Reading a minibinder's interface with myosin light polypeptide 6

The target, myosin light polypeptide 6: MCDFSEEQTAEFKEAFQLFDRTGDGKILYSQCGDVMRALGQNPTNAEVMKVLGNPKSDEMNLKTLKFEQFLPMMQTIAKNKDQGCFEDYVEGLRVFDKEGNGTVMGAEIRHVLVTLGEKMTEEEVEQLVAGHEDSNGCINYEELVRMVLSG

The starting 90-residue minibinder: SEVIRRVLREGLREEGFPEEDVEEVVDYYAERFERYLADYEGLSDEEIERRIRKYFRYFPRFLKKELEERYYRRLLRELRREKRGGRPRR

Predicted complex (target, then binder):
């Protein structure tokens, strides 16, 4: 039995159907992550591949799934609570705060976001960090984390 | 240092980084993690590994979340509007 209410399930089905271009009740494996993200989840690509059964790369644009298959996958992703909290993210940025003064160079943040985890484009990174750098190119990372968490 | 570098390599390879890029990324971050973790006395190799894997797994993904939420929320609104069609003003 899934943990989602009937109202949530109906919302998920509506979104699923918006991505179903052919109207045959199915989406491609390669669309699965996009639908999950559109519904407010933030899985990595590796997490999406895992719930799909680790398909080969050539299967991603060939295999399809119905909503009844999608819903349990969505529940698996939604149960993942390993997201960290404010203190965890501040502590992670402190790795780059050489002087311990509450700031890091914006270049360090940009490098982290481009290289570790799921790679962001330079445009996406700039949208995130723009306006938070002071005249020396430094970012108050506690402020940055608060902005991200308050969304 | 040896534990830190090993964990970074393993994580990058698991994520599919080209082998040619792995050592550069490892070199860049190992110094920073070594300095950071030196403030903590008595950490076992297992605890060092756990901390690095935790940061490596979700930290950039979390910061990216804000941009993705805005993008996908707008996308859903646009797709719904297209399904219903435009509404004339009159």
């Amino acid at each position: 039995m899934c943990d989602f209410s009937e109202e949530q399930t109906a919302e998920f089905k509506e979104a699923f159907q918006l991505f179903d271009r052919t109207g045959d009740g199915k989406i491609l494996y390669s669309q699965c992550g996009d639908v999950m993200r559109a519904l407010g989840q933030n899985p990595t690509n590796a997490e999406v591949m895992k719930v799909l059964g680790n398909p080969k790369s050539d299967e991603m644009n060939l295999k399809t799934l119905k909503f009844e298959q999608f819903l349990p996958m969505m529940q698996t992703i939604a149960k993942n609570k390993d997201q960290g909290c404010f203190e965890d993210y501040v502590e992670g940025l402190r790795v780059f705060d050489k002087e311990g003064n509450g700031t890091v160079m914006g270049a360090e943040i940009r490098h982290v976001l481009v290289t570790l985890g799921e790679k962001m484009t330079e445009e996406e990174v700039e949208q995130l960090v723009a306006g938070h750098e002071d005249s020396n190119g430094c970012i108050n990372y506690e402020e940055l984390v608060r902005m991200v968490l308050s969304g | 240092s040896e534990v830190i570098r090993r964990v970074l390599r393993e994580g990058l390879r698991e994520e599919g980084f080209p082998e040619e890029d792995v050592e550069e990324v490892v070199d860049y971050y190992a110094e920073r993690f070594e300095r950071y973790l030196a403030d903590y006395e008595g950490l076992s190799d297992e605890e060092i590994e756990r901390r690095i894997r935790k940061y490596f797994r979700y930290f950039p993904r979390f910061l990216k979340k804000e941009l993705e939420e805005r993008y996908y929320r707008r996308l859903l609104r646009e797709l719904r509007r297209e399904k219903r069609g435009g509404r004339p003003r009159r």

The target site has a hydrophobic middle, including Val95, Phe96, Val112 and Leu116, and offers acidic partners such as Glu47, Asp88 and Glu108. The binder meets it mainly with its second helix and its long third helix. All structures and binding outcomes here are computed rather than measured.

Each candidate is made from the parent, the best design so far, and its mutations carry forward only if it replaces that parent. Mutated residues are the binder's, and the partners they touch are the target's.

1. Arg61→Glu/Phe62→Pro/Lys64→Asn/Leu75→Val alters the third helix, where Arg61 pairs with Glu47, Phe62 lies against Tyr89, Lys64 meets Met120 and Leu75 meets Phe19. Is this predicted to be a worse binder than the parent? Prediction: yes, it binds far worse. No reliable pose emerges. Proline may disrupt the helix, and Glu47 may repel the new glutamate.

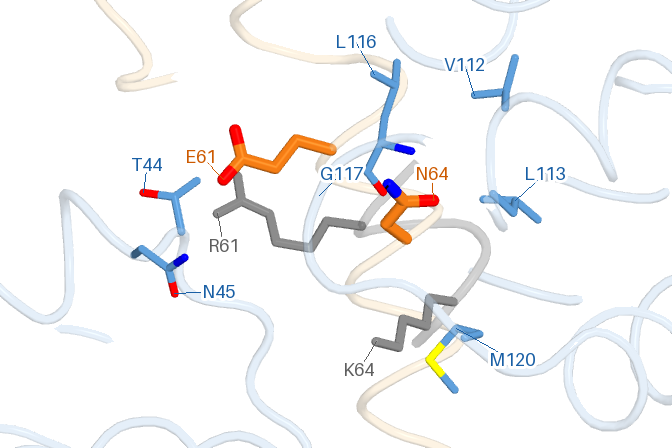
Arg61→Glu/Lys64→Asn with target Thr44, Leu116 and Met120; old side chains are gray, new ones orange and target residues blue. These views use one predicted model apiece and draw its polar contacts as dashes; a bond that most other predictions lack is treated as absent in the text.

2. In Val25→Ile/Arg35→Trp/Lys64→Leu/Leu79→Met, the old valine grazes Leu116, and the others touch Lys98, Met120 and Leu18, respectively. Would this variant be expected to bind less well than the parent? Prediction: no, about as well, so the parent stays. Leu64 adds Leu113 and Gly117, Met79 adds Phe19, Trp35 keeps Lys98, and Ile25 has no lasting partner. Extra contacts need not bring a net gain.

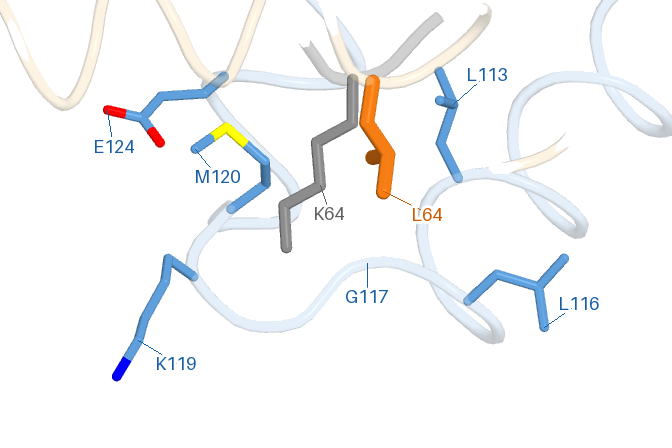
Lys64→Leu with target Leu113, Gly117 and Met120.

3. Before Tyr40→Val/Phe62→Tyr/Lys65→Met/Arg80→Ser, loop residue Tyr40 hydrogen-bonds to Glu91, Phe62 touches Tyr89 and Val148, Lys65 brushes Asn42, and Arg80 pairs with Glu14. True or false: the modelled variant binds less tightly than the parent. Prediction: true, less tightly. Its placement is uncertain. Losing two polar links may contribute, as may putting a hydroxyl among hydrophobic neighbors.

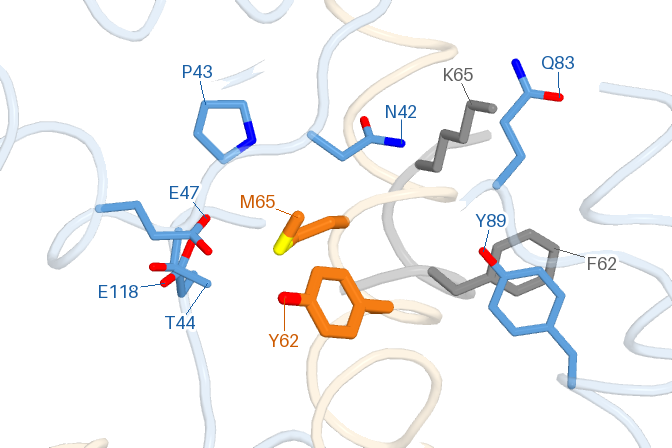
Phe62→Tyr/Lys65→Met with target Asn42, Gln83 and Tyr89.

4. Take Phe17→Tyr/Arg32→Tyr/Tyr36→Val/Pro60→Val. On the second helix, Arg32 pairs with Glu108 and Tyr36 hydrogen-bonds to Glu91; elsewhere, Phe17 touches Thr115 and Pro60 touches Leu116. Is predicted affinity enhanced over the parent's? Prediction: no, diminished. There is no dependable structure, but tyrosine cannot keep the salt bridge, nor valine the side-chain hydrogen bond, which could explain the loss.

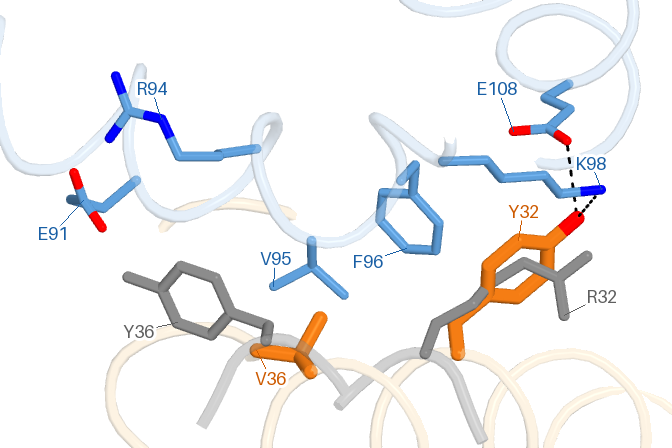
Arg32→Tyr/Tyr36→Val with target Glu91, Phe96 and Glu108.

5. Arg32→Asp/Arg35→Phe/Arg57→Lys/Glu69→Met replaces arginines that respectively pair with Glu108, touch Lys98 and graze Thr44, plus a glutamate with no regular partner. Is the result a worse predicted binder than the parent? Prediction: yes, it binds worse. The pose is unresolved, though an aspartate facing Glu108 plausibly turns attraction into repulsion.

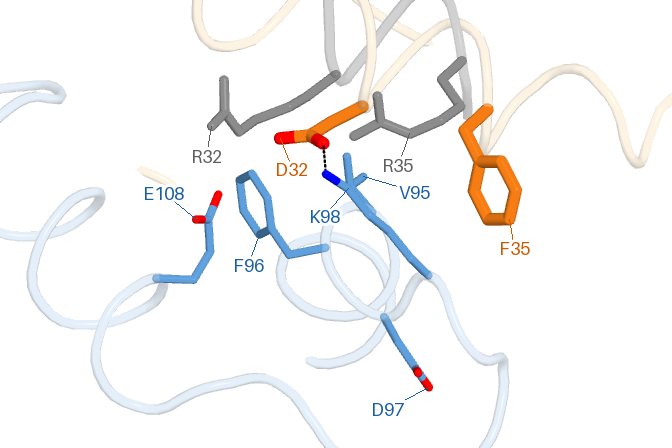
Arg32→Asp/Arg35→Phe with target Phe96, Lys98 and Glu108.

6. Tyr55→Phe removes the hydroxyl from a third-helix ring resting on Gly92 and Val95. Would this variant be expected to bind less well than the parent? Prediction: no, it would bind far better, and it becomes the parent. Phe55 contacts Gly92, Phe96 and Leu116, probably because a ring without a polar tip settles more easily into this hydrophobic patch. Elsewhere, binder Glu15 gains hydrogen bonds to Asn45 and Ala46, while binder Tyr40 loses its bond to Glu91.

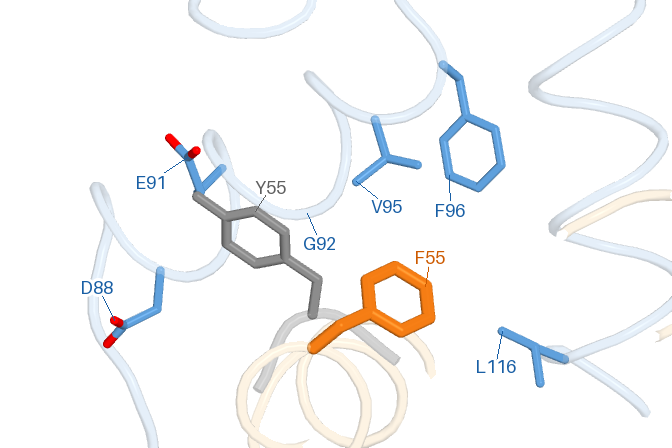
Tyr55→Phe with target Gly92, Val95, Phe96 and Leu116.

7. In Glu14→Phe/Phe59→Glu, the binder's first-helix Glu14 only skims Asn45, Ala46 and Met49, while Phe59 sits among Gly92, Leu93, Val112 and Leu116. True or false: the modelled variant binds less tightly than the parent. Prediction: true, far less tightly. No trustworthy pose results. Burying a charge in the ring's place is the likeliest cause, although neither mutation is tested alone.

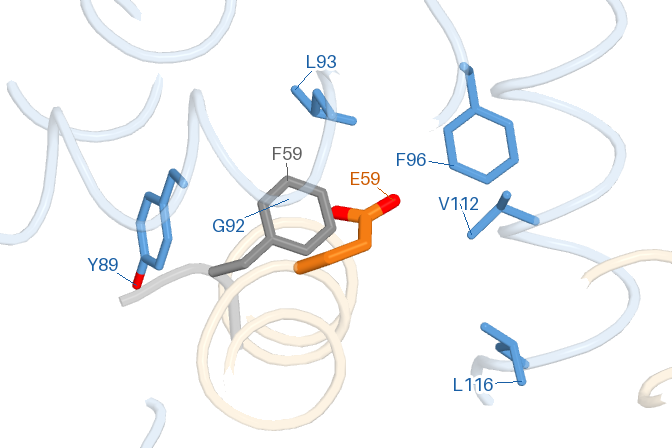
Phe59→Glu with target Leu93, Val112 and Leu116.

8. Consider Glu15→Leu/Arg61→Lys. First-helix Glu15 bonds to Asn45 and Ala46; Arg61 pairs with Glu47 and bonds to the backbones of Asn42 and Gln83. Is computed affinity enhanced over the parent's? Prediction: no, diminished. Leu15 turns to Leu116, and Lys61 only brushes the loop around Asn42. Positive charge alone seems unable to replace arginine's branched set of hydrogen-bond donors, though Glu15's lost bonds may also matter.

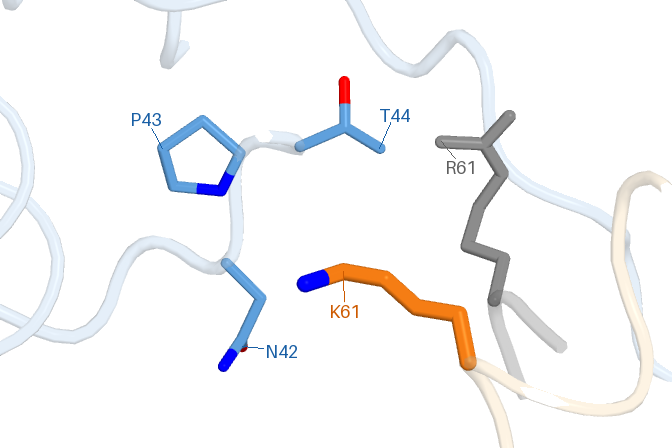
Arg61→Lys with target Asn42, Pro43 and Thr44.

9. Phe17→His/Leu63→Phe changes a loop residue touching Thr115 and a third-helix residue touching Leu116 and Gly117. Is this predicted to be a worse binder than the parent? Prediction: yes, it binds worse. His17 just reaches Leu116, Phe63 moves to Leu113, and binder Glu15 loses Asn45 and Ala46. Either a more polar loop or a bulkier helix face could disturb the fit.

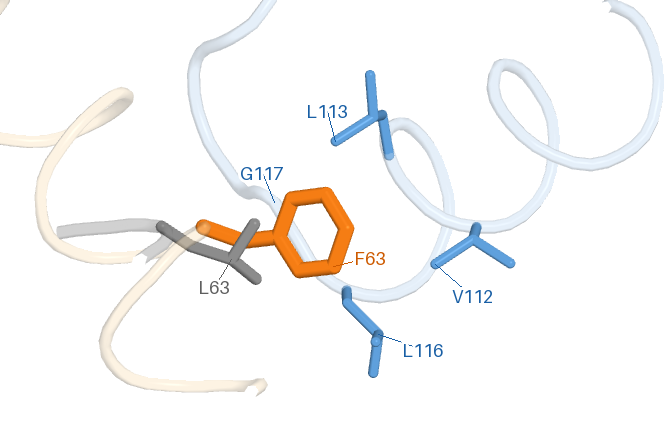
Leu63→Phe with target Leu113, Leu116 and Gly117.

10. Before Tyr28→Ile/Arg32→Met/Phe62→Tyr/Tyr72→Gln, both Tyr28 and Arg32 engage Glu108, Phe62 lies against Tyr89, Val145 and Val148, and Tyr72 hydrogen-bonds to Asp34. Would the modelled variant bind less well than the parent? Prediction: yes, far less well. Its contacts cannot be assigned reliably. Removing both partners of Glu108 may be costly, but four simultaneous mutations leave the cause open.

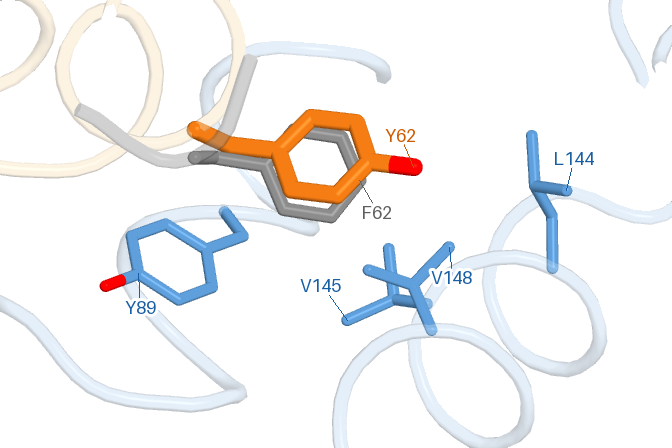
Phe62→Tyr, laid onto the parent's pose, with target Tyr89, Val145 and Val148.

11. Arg35→Glu/Arg57→Gln replaces one arginine lying against Lys98 and another lightly touching Thr44 and Asp82. True or false: predicted binding is less tight than the parent's. Prediction: true, far less tight. Yet Glu35 forms a salt bridge with Lys98, and Gln57 hydrogen-bonds to Asp82. These contacts do not explain the result; losses elsewhere might, since binder Phe55 leaves Leu116 and binder Glu15 leaves Ala46.

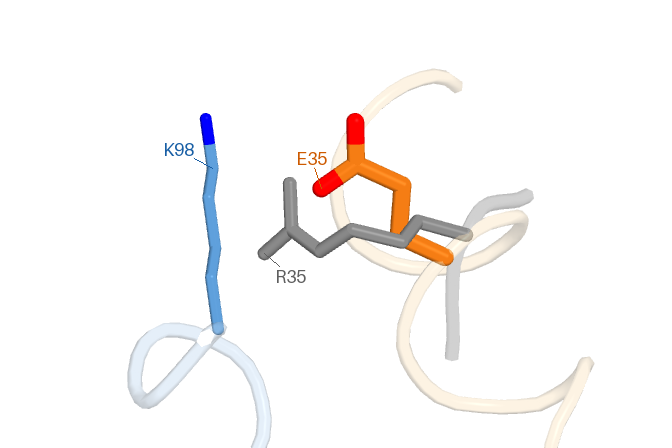
Arg35→Glu with target Lys98.

12. In Glu15→Arg/Phe56→Tyr/Arg57→Pro/Glu66→Asp, the old Glu15 holds Asn45 and Ala46, Phe56 and Arg57 graze Thr44, and Glu66 touches Val148. Is predicted affinity enhanced over the parent's? Prediction: no, diminished. The binder shifts, with Arg15 and Tyr56 bonding to the backbone around Gly117 and Asp66 keeping Val148. Binder Lys54 and Tyr58 lose polar links to Asp88 and Asp82, which may outweigh those gains, and proline may strain the helix.

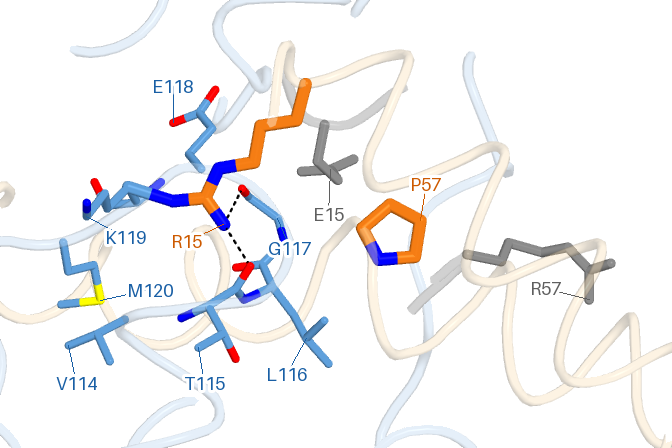
Glu15→Arg/Arg57→Pro with target Thr115, Leu116 and Gly117.

13. Take Glu15→Leu/Arg61→Lys/Phe62→Trp/Arg70→Tyr. Glu15 bonds to Asn45, Arg61 pairs with Glu47, Phe62 touches Tyr89, Val145 and Val148, and Arg70 skims Glu124. Is this a worse predicted binder than the parent? Prediction: yes, it binds far worse. In an altered pose, Leu15 and Lys61 lack stable partners, Trp62 lies toward Asp82 and Gln83, and Tyr70 reaches Leu128 and Met147. Tryptophan may be too large for phenylalanine's place, compounding the lost polar links.

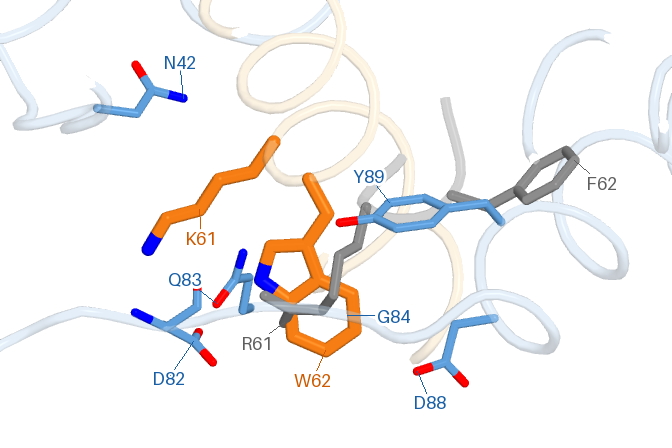
Phe62→Trp/Arg61→Lys with target Asn42, Asp82 and Tyr89.

14. Before Arg35→Met/Lys54→Leu/Tyr58→Arg/Arg70→Met, Arg35 touches Lys98, Lys54 pairs with Asp88, Tyr58 bonds to Asp82 and lies along its loop, and Arg70 grazes Glu124. Would this variant be expected to bind less well than the parent? Prediction: yes, far less well. The pose moves, and Arg58 pairs with Glu47. Met35 and Leu54 keep their neighbors, while Met70 has no consistent one. The new salt bridge apparently cannot repay the lost ring and the lost pairing with Asp88.

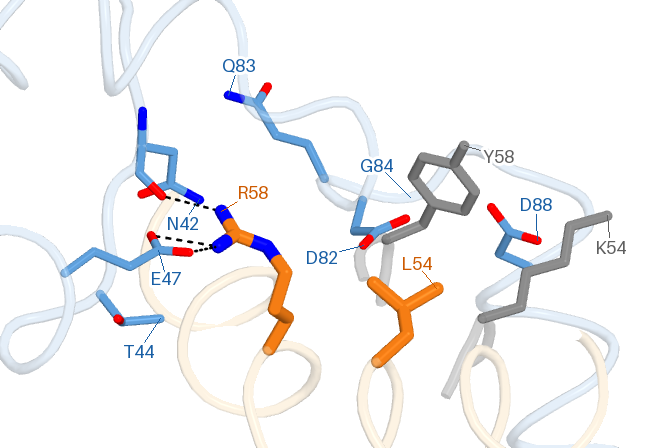
Tyr58→Arg/Lys54→Leu with target Glu47, Asp82 and Asp88.

15. Glu66→Leu/Leu76→Phe changes third-helix residues touching Val148 and Ala38, respectively. True or false: the modelled variant binds less tightly than the parent. Prediction: false; it binds more tightly and becomes the parent. Leu66 keeps Val148, Phe76 adds Ala15 and Leu18, and binder Phe62 gains Leu144. Leucine probably suits a hydrophobic neighbor better than glutamate does, but either mutation could supply the gain.

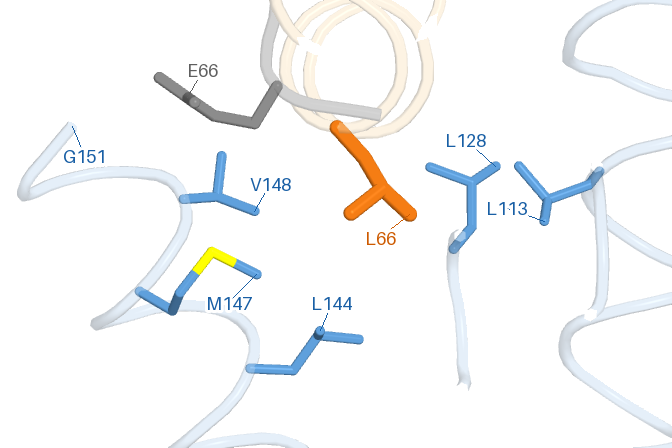
Glu66→Leu with target Leu128, Leu144 and Val148.

16. In Glu68→Gln/Arg80→Lys, also on the third helix, the old Glu68 hydrogen-bonds to Asn42, while Arg80 pairs with target Glu14 and touches Leu18. Is computed affinity enhanced over the parent's? Prediction: no, diminished. Gln68 moves to Leu128, Lys80 keeps only Leu18, and binder Glu15 releases Asn45. Even these conservative mutations seem to cost useful polar links.

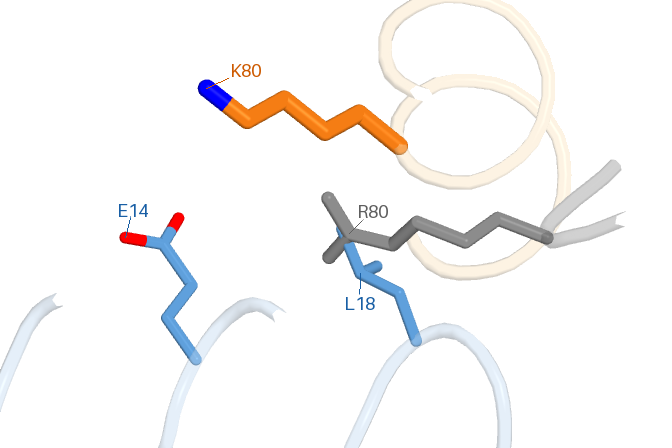
Arg80→Lys with target Glu14 and Leu18.

17. Consider Phe17→Val/Lys64→Tyr/Leu67→Met/Phe76→Leu. Phe17 touches Thr115, Lys64 pairs with Glu118 but sits near positive Arg37, Leu67 meets Leu113 and Met120, and Phe76 meets Ala15, Leu18 and Ala38. Is this predicted to be a worse binder than the parent? Prediction: no, it binds better and becomes the parent. Tyr64 lies against Arg37 and Glu118 and hydrogen-bonds to Asn45. Met67 keeps similar neighbors, while Val17 and the restored Leu76 touch less. Relief of charge repulsion and the new bond may help, though no mutation is isolated.

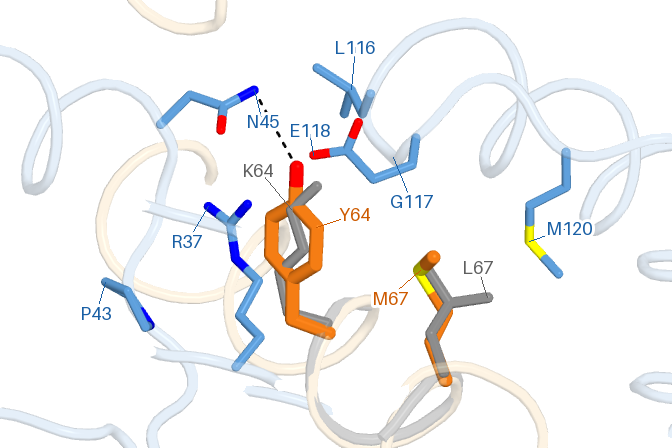
Lys64→Tyr/Leu67→Met with target Arg37, Asn45, Glu118 and Met120.

18. Before Glu15→Tyr/Phe33→Tyr/Arg35→Trp/Arg61→Gln, Glu15 holds Asn45 and Ala46, Phe33 touches Val95, Arg35 bonds to the backbones of Val95 and Asp97, and Arg61 pairs with Glu47. Would the modelled variant bind less well than the parent? Prediction: yes, less well. Tyr15 bonds to Leu116's backbone, Tyr33 keeps Val95, Trp35 only rests on Lys98, and Gln61 bonds to Asp82, Gly84 and Tyr89. These links apparently fail to replace the old polar network.

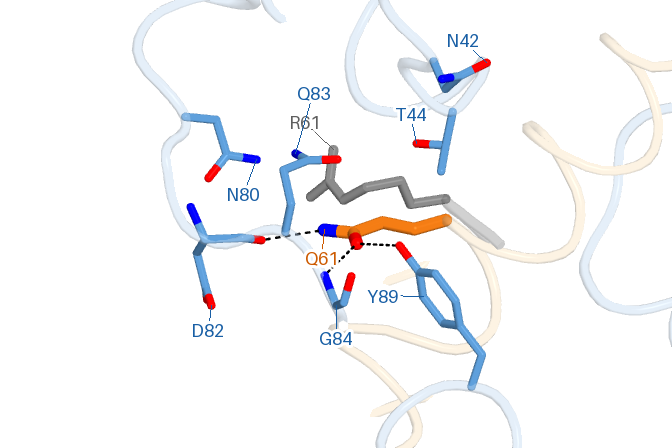
Arg61→Gln with target Asp82, Gly84 and Tyr89.

The best design overall is candidate 17, with a confidently modelled interface and far better predicted binding than the start. It carries Phe17→Val/Tyr55→Phe/Lys64→Tyr/Glu66→Leu/Leu67→Met.

Its sequence: SEVIRRVLREGLREEGVPEEDVEEVVDYYAERFERYLADYEGLSDEEIERRIRKFFRYFPRFLYKLMEERYYRRLLRELRREKRGGRPRR

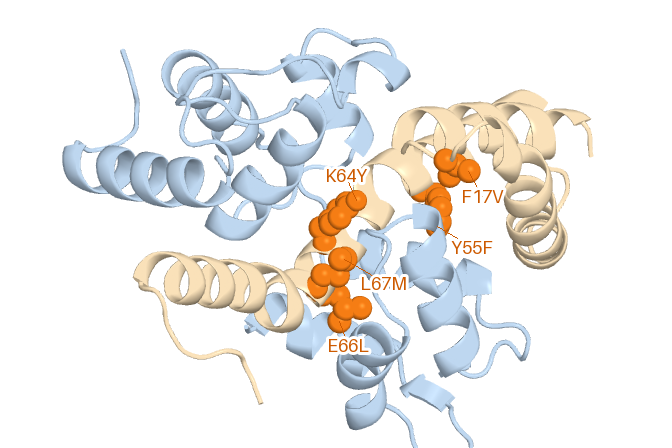
The final complex, with the target pale blue, the binder pale orange and side chains that differ from the start as orange spheres.

What, then, does this target want? The predictions favor a hydrophobic face on the binder's third helix: Phe55 and Phe59 against target Phe96 and Leu116, Phe62 against Tyr89 and Val148, and Leu63, Leu66 and Met67 alongside. They also favor a design with uncharged Tyr64 beside target Arg37. Only Phe55 is supported by a single mutation; the other preferences are inferred from combinations and contacts.

Around that face, the predictions favor keeping specific polar partners: binder Glu15 at target Asn45, Tyr28 and Arg32 at Glu108, Tyr36 at Glu91, Lys54 at Asp88, Tyr58 at Asp82, Arg61 at Glu47, Glu68 at Asn42 and Arg80 at Glu14. They disfavor candidates that put a charge at binder position 59, enlarge the ring at 62, replace Arg32 or Arg61, or add proline to the third helix. A new salt bridge or hydrogen bond is best judged by what happens to the rest of the modelled interface.